The binder covers a surface of its target, a DUF4469 domain-containing protein from an unclassified Treponema, where several strands and their adjoining loops present nonpolar side chains, exposed backbone and a few charges. It is a 63-residue minibinder that lays two helices across this surface.

Target sequence: MARTTGRNTRTDRRISLSASTPSASLAVRSVRTDAENRAGVGDYIRILGRDLHFEPEDARCGVFFVDGSAARSPEYEVVTNEVVVARVPAGLSAGPYLLRLRRSGGEGGYHELGASSVFIVE

Starting binder: MSEEEELSEWLRREMREIHRLWRRAKRAESASREERRRAWREFMEAFERVRREYLRRLRRISQ

Here is the predicted structure of the unmutated complex.
Amino acid sequence: MARTTGRNTRTDRRISLSASTPSASLAVRSVRTDAENRAGVGDYIRILGRDLHFEPEDARCGVFFVDGSAARSPEYEVVTNEVVVARVPAGLSAGPYLLRLRRSGGEGGYHELGASSVFIVE
Amino acid sequence: MSEEEELSEWLRREMREIHRLWRRAKRAESASREERRRAWREFMEAFERVRREYLRRLRRISQ
Repeated sequence: MARTTGRNTRTDRRISLSASTPSASLAVRSVRTDAENRAGVGDYIRILGRDLHFEPEDARCGVFFVDGSAARSPEYEVVTNEVVVARVPAGLSAGPYLLRLRRSGGEGGYHELGASSVFIVE
Repeated sequence: MSEEEELSEWLRREMREIHRLWRRAKRAESASREERRRAWREFMEAFERVRREYLRRLRRISQ
């Protein structure tokens, strides 16, 4: 009669674990230069992945540039499950950052996603 | 101070070292091939260790 709708394949370890390391869900490029994992302050970056969607109005969610304190991207051109286009905040020093995407986990929780590589602010 | 703030302070100390290794690797770009490869490897390995530990701790906080 009714069939299950095994929605979301999060427990499908066959592909996710072998095809991705823990952070393989994010690929990042500069919109302006197409450089991988680096961009200047004020530039936009394009993040590709899965399950990325967040509400930009929720300040706890977003794209964060982290080196101790977390600098939230101030502006988003696109926010979908596959693509996020976000602006690099002004005032960041040049150097390496951990790029973090935080989105709602549904009922009151949050999920943290990170790039598979270091992000360099130029 | 919250758990998130404590984690952020730990990360700040770790990333200070990461920034040092990055600058060293950048200067090594004009050095021997062996030194260049070693400097970039040290930087990348250190960053990966810090990234994994940070994300692990962050998930514990937000569970």

Every structure and binding outcome described here comes from computation, not from measurement. Each mutant is made from the best design so far, the incumbent, and compared with it.

## Mutant 1: Ser8Leu

Binder Ser8, in helix 1, hydrogen-bonds to the backbone of target Gly68. What happens when Ser8Leu removes its hydroxyl?

Prediction: The edit is predicted to be harmless, and the incumbent stays. Leucine rests against Gly68 instead, while binder Phe47 loses target Ser117. The hydrogen bond appears dispensable.

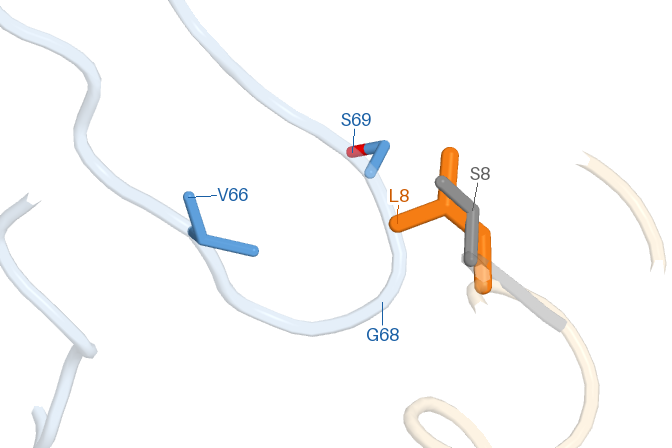
Ser8Leu near target Val66, Gly68 and Ser69, with the old side chain gray, the new one orange and target residues blue. Each close-up shows one of several predicted models, with close polar atoms joined by dashes; some don't hold up in repeat predictions, and the text doesn't count them.

## Mutant 2: Tyr54Lys

In helix 2, Tyr54 lies against target Leu98 and Arg100 and hydrogen-bonds to the arginine. How does Tyr54Lys fare?

Prediction: Predicted binding is far weaker. The model finds no reliable placement for this mutant, so its contacts cannot be read. Plausibly, losing a broad ring and bringing a positive charge toward Arg100 both cost something.

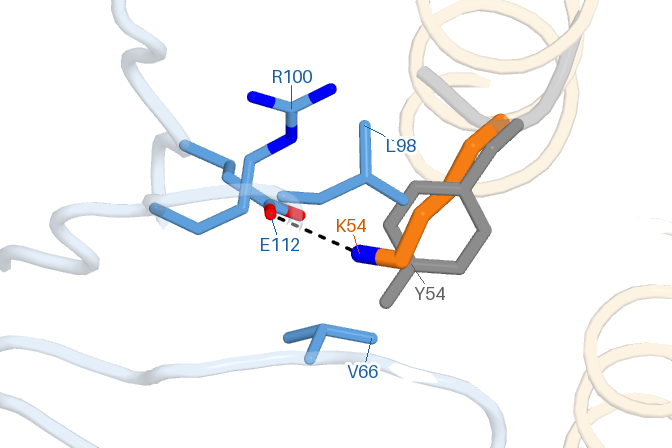
Tyr54Lys with target Val66, Leu98, Arg100 and Glu112.

## Mutant 3: Glu4Arg

Glu4, early in helix 1, has no lasting contact with the target. Does reversing its charge with Glu4Arg matter?

Prediction: Predicted affinity is about the same, and the edit is not kept. Arginine finds no consistent partner either, which suggests that this position lies outside the interface.

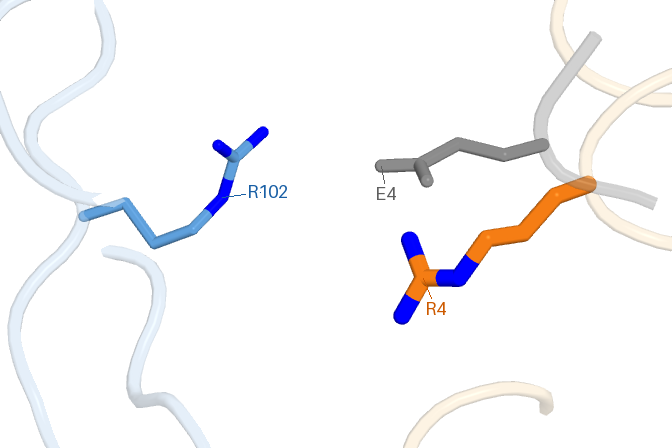
Glu4Arg with target Arg102.

## Mutant 4: Phe47Asp

Phe47, in helix 2, touches target Tyr97, Leu98, Ser117 and Val118. What follows from Phe47Asp?

Prediction: The calculation disfavors it. Aspartate reaches only Val118, which binder Met44 now loses. New contacts farther along the helix, including binder Tyr54 with target Val66, do not compensate. A short, charged side chain is probably a poor cover for this largely nonpolar patch.

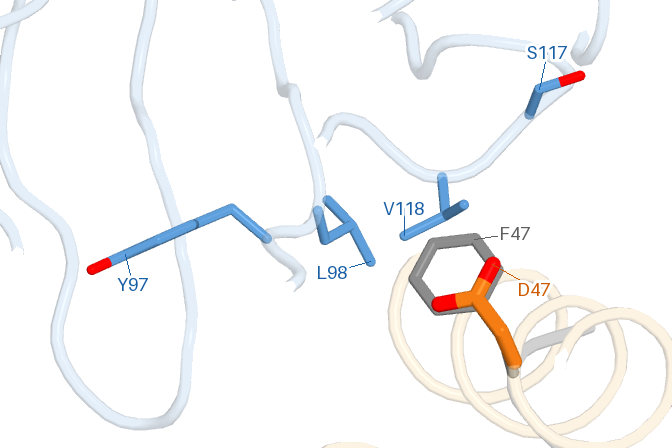
Phe47Asp with target Tyr97, Leu98, Ser117 and Val118.

## Mutant 5: Trp22Tyr

Trp22, in helix 1, sits against target Gly95, Pro96 and Ile120. What does the smaller ring of Trp22Tyr do?

Prediction: Predicted binding is stronger, and this mutant becomes the incumbent. Tyrosine retains Pro96 and Ile120. In helix 2, Tyr54 gains target Val66, Leu55 gains target Gly114, and Arg59 hydrogen-bonds to the backbone of target Glu112. The benefit may come from how the other helix settles, since the local contacts do not explain it.

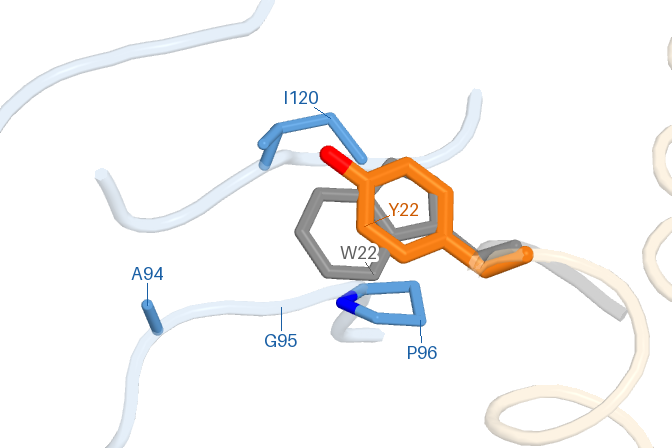
Trp22Tyr with target Ala94, Gly95, Pro96 and Ile120.

## Mutant 6: Arg51Leu

In the incumbent, Arg51 of helix 2 contacts target Leu98 and Ser116. Where does the nonpolar substitution Arg51Leu lead?

Prediction: This mutant is less likely to bind, by the model. Leucine touches the same residues, but the binder shifts, and its Tyr54, Leu55 and Leu58 lose target Val66, Gly114 and Arg100, respectively. Arginine may help position the helix in a way that nonpolar contact alone cannot.

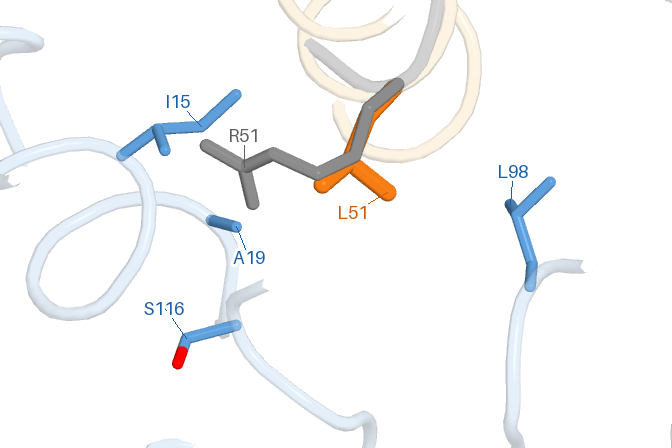
Arg51Leu with target Ile15, Ala19, Leu98 and Ser116, the old binder overlaid on the new pose.

## Mutant 7: His19Leu

His19, in helix 1, leans on target Gly95 and Pro96. How does the interface respond to His19Leu?

Prediction: The calculation has no real preference, so histidine stays. Leucine keeps Pro96 and gives up Gly95, suggesting that the histidine ring itself contributes little here.

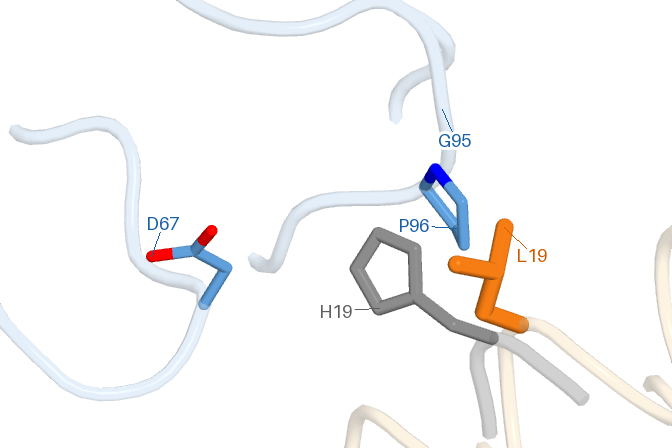
His19Leu with target Asp67, Gly95 and Pro96.

## Mutant 8: Leu58Asn

Near the end of helix 2, Leu58 lies against target Arg100 and Glu112. With charged neighbors like these, what comes of the polar edit Leu58Asn?

Prediction: Predicted affinity is much lower. Asparagine hydrogen-bonds to Glu112, but binder Arg59 loses that residue and binder Leu55 loses target Gly114. Charged side chains have hydrocarbon stems, and asparagine probably offers too little nonpolar surface to lie along them.

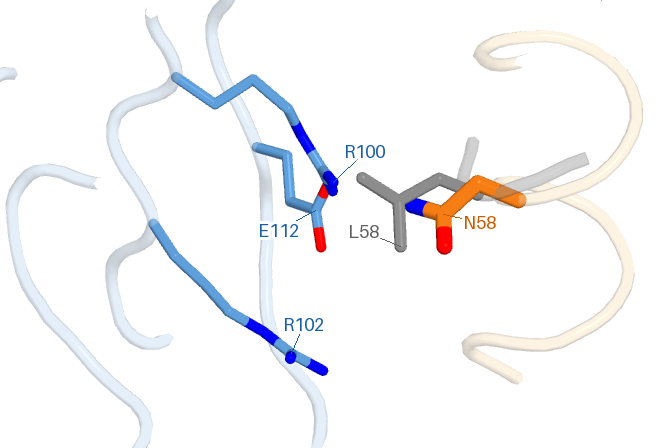
Leu58Asn with target Arg100, Arg102 and Glu112.

## Mutant 9: Arg51Lys

Arg51Lys keeps the positive charge of the helix 2 residue touching target Leu98 and Ser116. Are the two bases interchangeable?

Prediction: The edit is predicted to be very harmful. Lysine holds only Leu98. Binder Tyr54 and Leu55 lose target Val66 and Gly114, and binder Arg59 loses its backbone hydrogen bond. Since neither leucine nor lysine substitutes, arginine's reach and flat guanidinium group are probably what count.

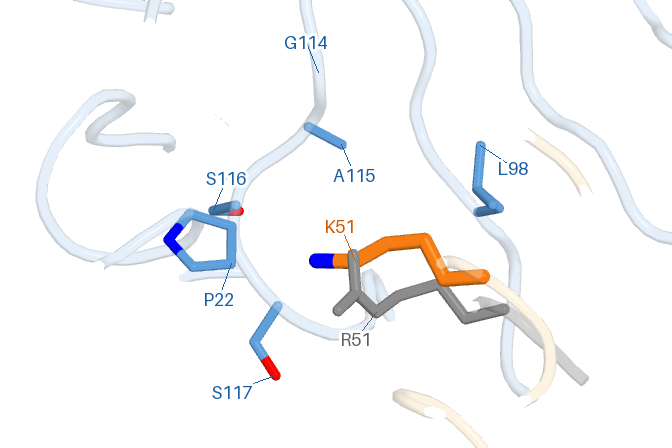
Arg51Lys with target Pro22, Leu98, Gly114, Ala115, Ser116 and Ser117.

## Mutant 10: Tyr22Val

The incumbent's Tyr22 meets target Pro96 and Ile120. What if Tyr22Val makes the side chain smaller again?

Prediction: The calculation strongly disfavors this mutant. Valine makes no sustained target contact, and binder Phe43 and Met44 lose target Pro96 and Val118, although binder Leu11 and Met15 pick up new contacts. Position 22 seems to need the reach that either aromatic ring provides.

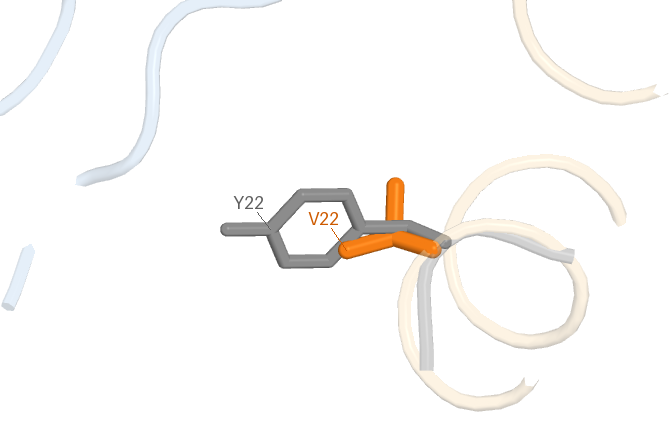
Tyr22Val, with the old binder overlaid on the new pose and no target residues drawn.

## Mutant 11: Leu55Asp

Leu55, in helix 2, touches target Gly114. What is the effect of introducing an acid with Leu55Asp?

Prediction: Predicted affinity is higher, and Asp55 joins Tyr22 in the new incumbent. Aspartate forms a salt bridge with target Arg100. The binder shifts: its Leu11 and Met15 reach target Leu98, and its Arg51 trades Leu98 for a hydrogen bond to the backbone of target Ser116. Binder Tyr54 gives up target Val66 and its hydrogen bond to Arg100. The charge pair likely drives the gain, perhaps helped by the new seating.

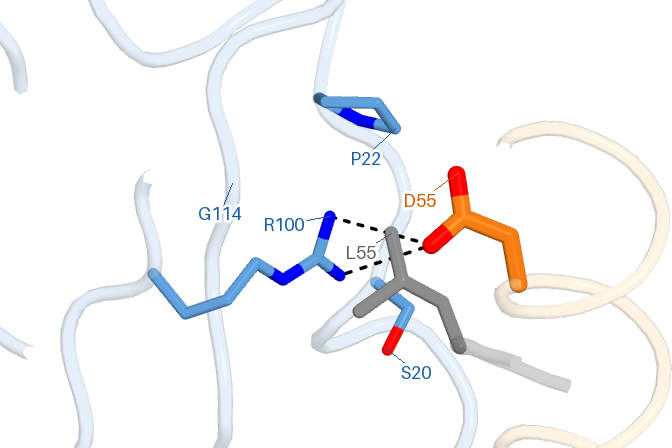
Leu55Asp with target Ser20, Pro22, Arg100 and Gly114.

## Mutant 12: Leu58Lys

Binder Leu58 now touches only target Glu112. What does Leu58Lys bring?

Prediction: Predicted binding is essentially unchanged, and leucine stays. Lysine lies along Glu112 and forms a salt bridge with it, but also approaches the like charge of target Arg102, so attraction and repulsion may cancel. Its long stem plausibly preserves packing that asparagine cannot.

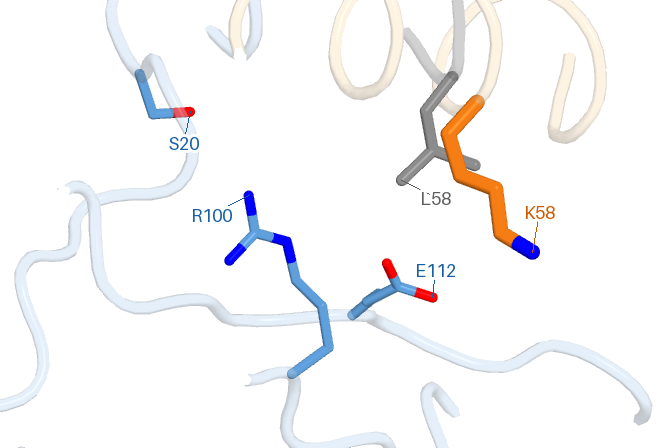
Leu58Lys with target Ser20, Arg100 and Glu112.

## Mutant 13: His19Arg + Tyr22Trp

Binder His19 now contacts target Gly95 and Pro96, hydrogen-bonding to the proline backbone, while binder Tyr22 touches both residues and Ile120. How do His19Arg + Tyr22Trp fare together?

Prediction: The pair is favored by the calculation and is carried forward alongside Asp55. Arginine keeps Pro96, forms a salt bridge with target Asp67 and hydrogen-bonds to the backbone of target Ala94. Tryptophan covers Ala94, Gly95, Pro96 and Ile120. Binder Met15 gains Pro96, and binder Phe43 gains Ile120. Polar anchoring and broader packing could both contribute, and neither edit can be credited alone.

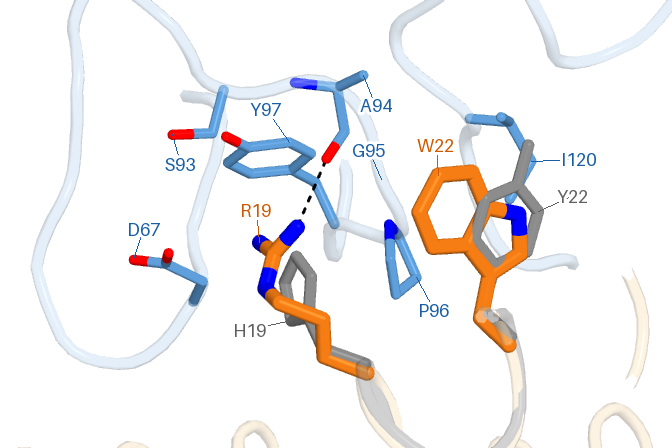
His19Arg + Tyr22Trp with target Asp67, Ala94, Gly95, Pro96 and Ile120, the old binder overlaid on the new pose.

## Mutant 14: Arg12Asp + Ile18Tyr

In helix 1, Arg12 rests on target Gly68 and Ile18 on target Pro96. What results from Arg12Asp + Ile18Tyr?

Prediction: By the model, this mutant is much less likely to bind. Aspartate only grazes target Asp67 and Gly68, while tyrosine keeps Pro96. Binder Met15 loses target Pro96 and Leu98, and binder Trp22 loses target Ala94. Repulsion from Asp67 or crowding by the ring could be responsible.

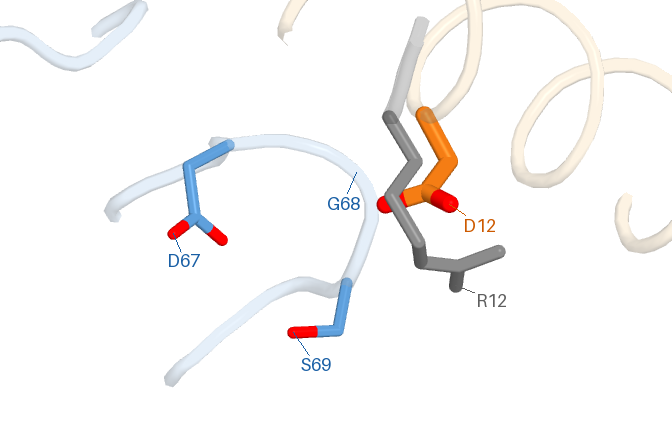
Arg12Asp with target Asp67, Gly68 and Ser69.

## Mutant 15: Arg19Tyr + Phe47Ala

Binder Arg19 engages target Asp67, Ala94 and Pro96, and binder Phe47 covers target Leu98, Ser117 and Val118. What happens when Arg19Tyr + Phe47Ala adds a ring to one helix and removes one from the other?

Prediction: Predicted binding is much weaker. In a shifted pose, tyrosine meets target Gly95, Pro96 and Ile120 without arginine's polar links, and alanine reaches only Val118. Both the lost salt bridge and the lost bulk may matter, though their shares cannot be separated.

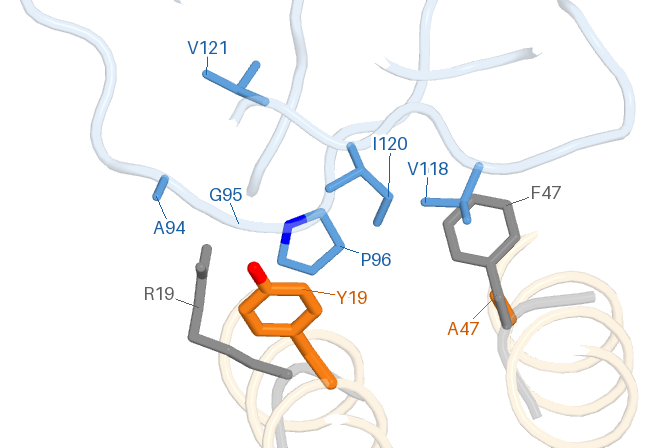
Arg19Tyr + Phe47Ala with target Ala94, Gly95, Pro96, Val118, Ile120 and Val121, the old binder overlaid on the new pose.

## Mutant 16: Leu11Met + Phe47Glu

Leu11, in helix 1, contacts target Asp67, Gly68 and Leu98, and binder Phe47 spans target Leu98, Ser117 and Val118. How does the model judge Leu11Met + Phe47Glu?

Prediction: Together they are predicted to be very harmful. The binder moves, and methionine exchanges Asp67 for target Val66. Glutamate touches only Val118, hydrogen-bonding to its backbone. The earlier aspartate result makes the acid at 47 a suspect, but methionine is not tested alone.

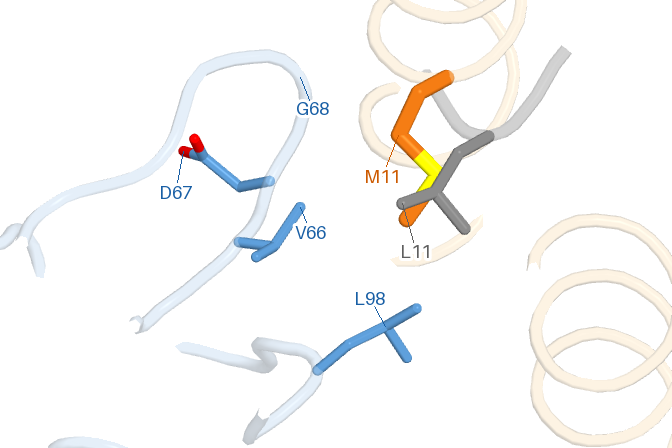
Leu11Met with target Val66, Asp67, Gly68 and Leu98.

## Mutant 17: Asp55Leu + Leu58Asn

Binder Asp55 pairs with target Arg100, and binder Leu58 lies against target Glu112. What does Asp55Leu + Leu58Asn do to this end of helix 2?

Prediction: Predicted affinity is far lower. Leu55 has no persistent target contact, and Asn58 again hydrogen-bonds to Glu112. Both edits probably cost something, as one undoes a favored change and the other is disfavored by itself in an earlier incumbent.

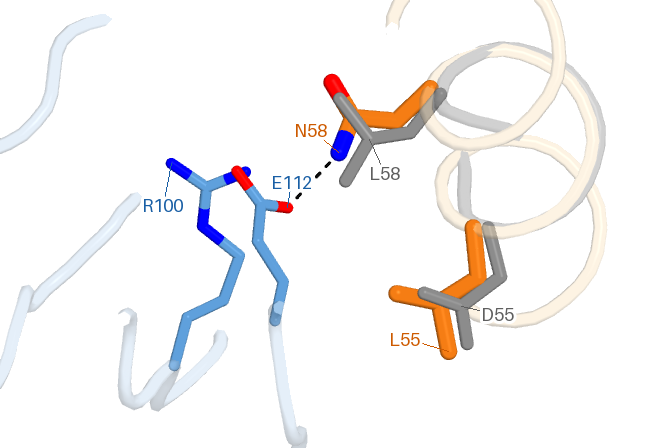
Asp55Leu + Leu58Asn with target Arg100 and Glu112, the old binder overlaid on the new pose.

## Mutant 18: Leu11Lys

Binder Leu11 touches target Asp67, Gly68 and Leu98. With an acid and a nonpolar residue both nearby, how does Leu11Lys fare?

Prediction: The edit is disfavored by the calculation. Lysine touches only target Val66 and makes no salt bridge with Asp67. Binder Met15 loses target Pro96, and binder Trp22 and Phe43 lose target Ile120. The position seems better suited to nonpolar packing than to a charge.

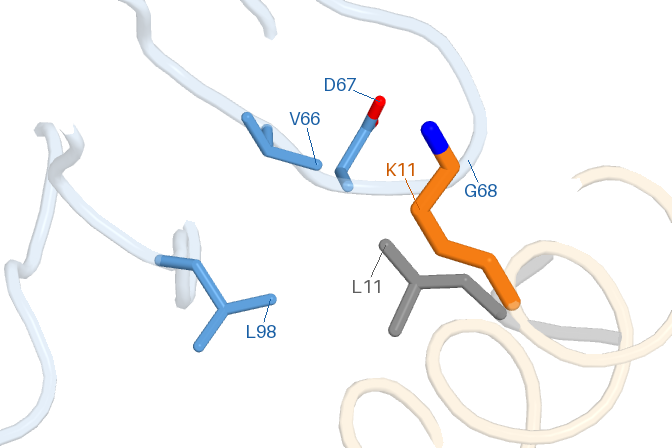
Leu11Lys with target Val66, Asp67, Gly68 and Leu98.

## What the target wants

The best design is mutant 13. It differs from the start by His19Arg + Leu55Asp, since position 22 returns to tryptophan. Its predicted binding is far stronger than the starting binder's, and its interface is modelled with confidence.

Final binder: MSEEEELSEWLRREMREIRRLWRRAKRAESASREERRRAWREFMEAFERVRREYDRRLRRISQ

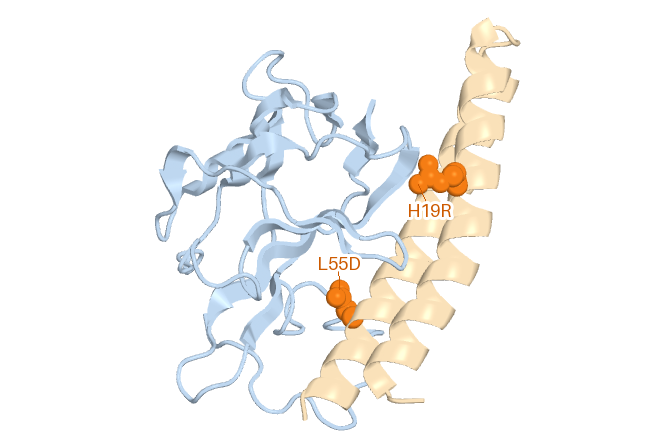
The whole final complex, with the target pale blue, the binder pale orange and the side chains that differ from the start as orange spheres.

The predictions favor nonpolar cover over target Pro96, Leu98, Val118 and Ile120. On the binder, that means a large aromatic at 22, phenylalanine at 47, tyrosine at 54 and leucine at 11. Met15, Ile18, Phe43 and Met44 complete this surface, though none is tested alone.

Around that cover, the predictions favor specific polar partners: binder Asp55 for target Arg100, binder Arg51 for the backbone of target Ser116, and binder Arg19, in company with Trp22, for target Asp67. Position 58 accepts leucine or lysine against target Glu112, while positions 4 and 8 tolerate the edits tried.

They argue against a small side chain at 22, an acid at 47, lysine at 11 or 54, asparagine at 58, and replacing Arg51 with leucine or even lysine. In these models, a new hydrogen bond does not make up for lost packing.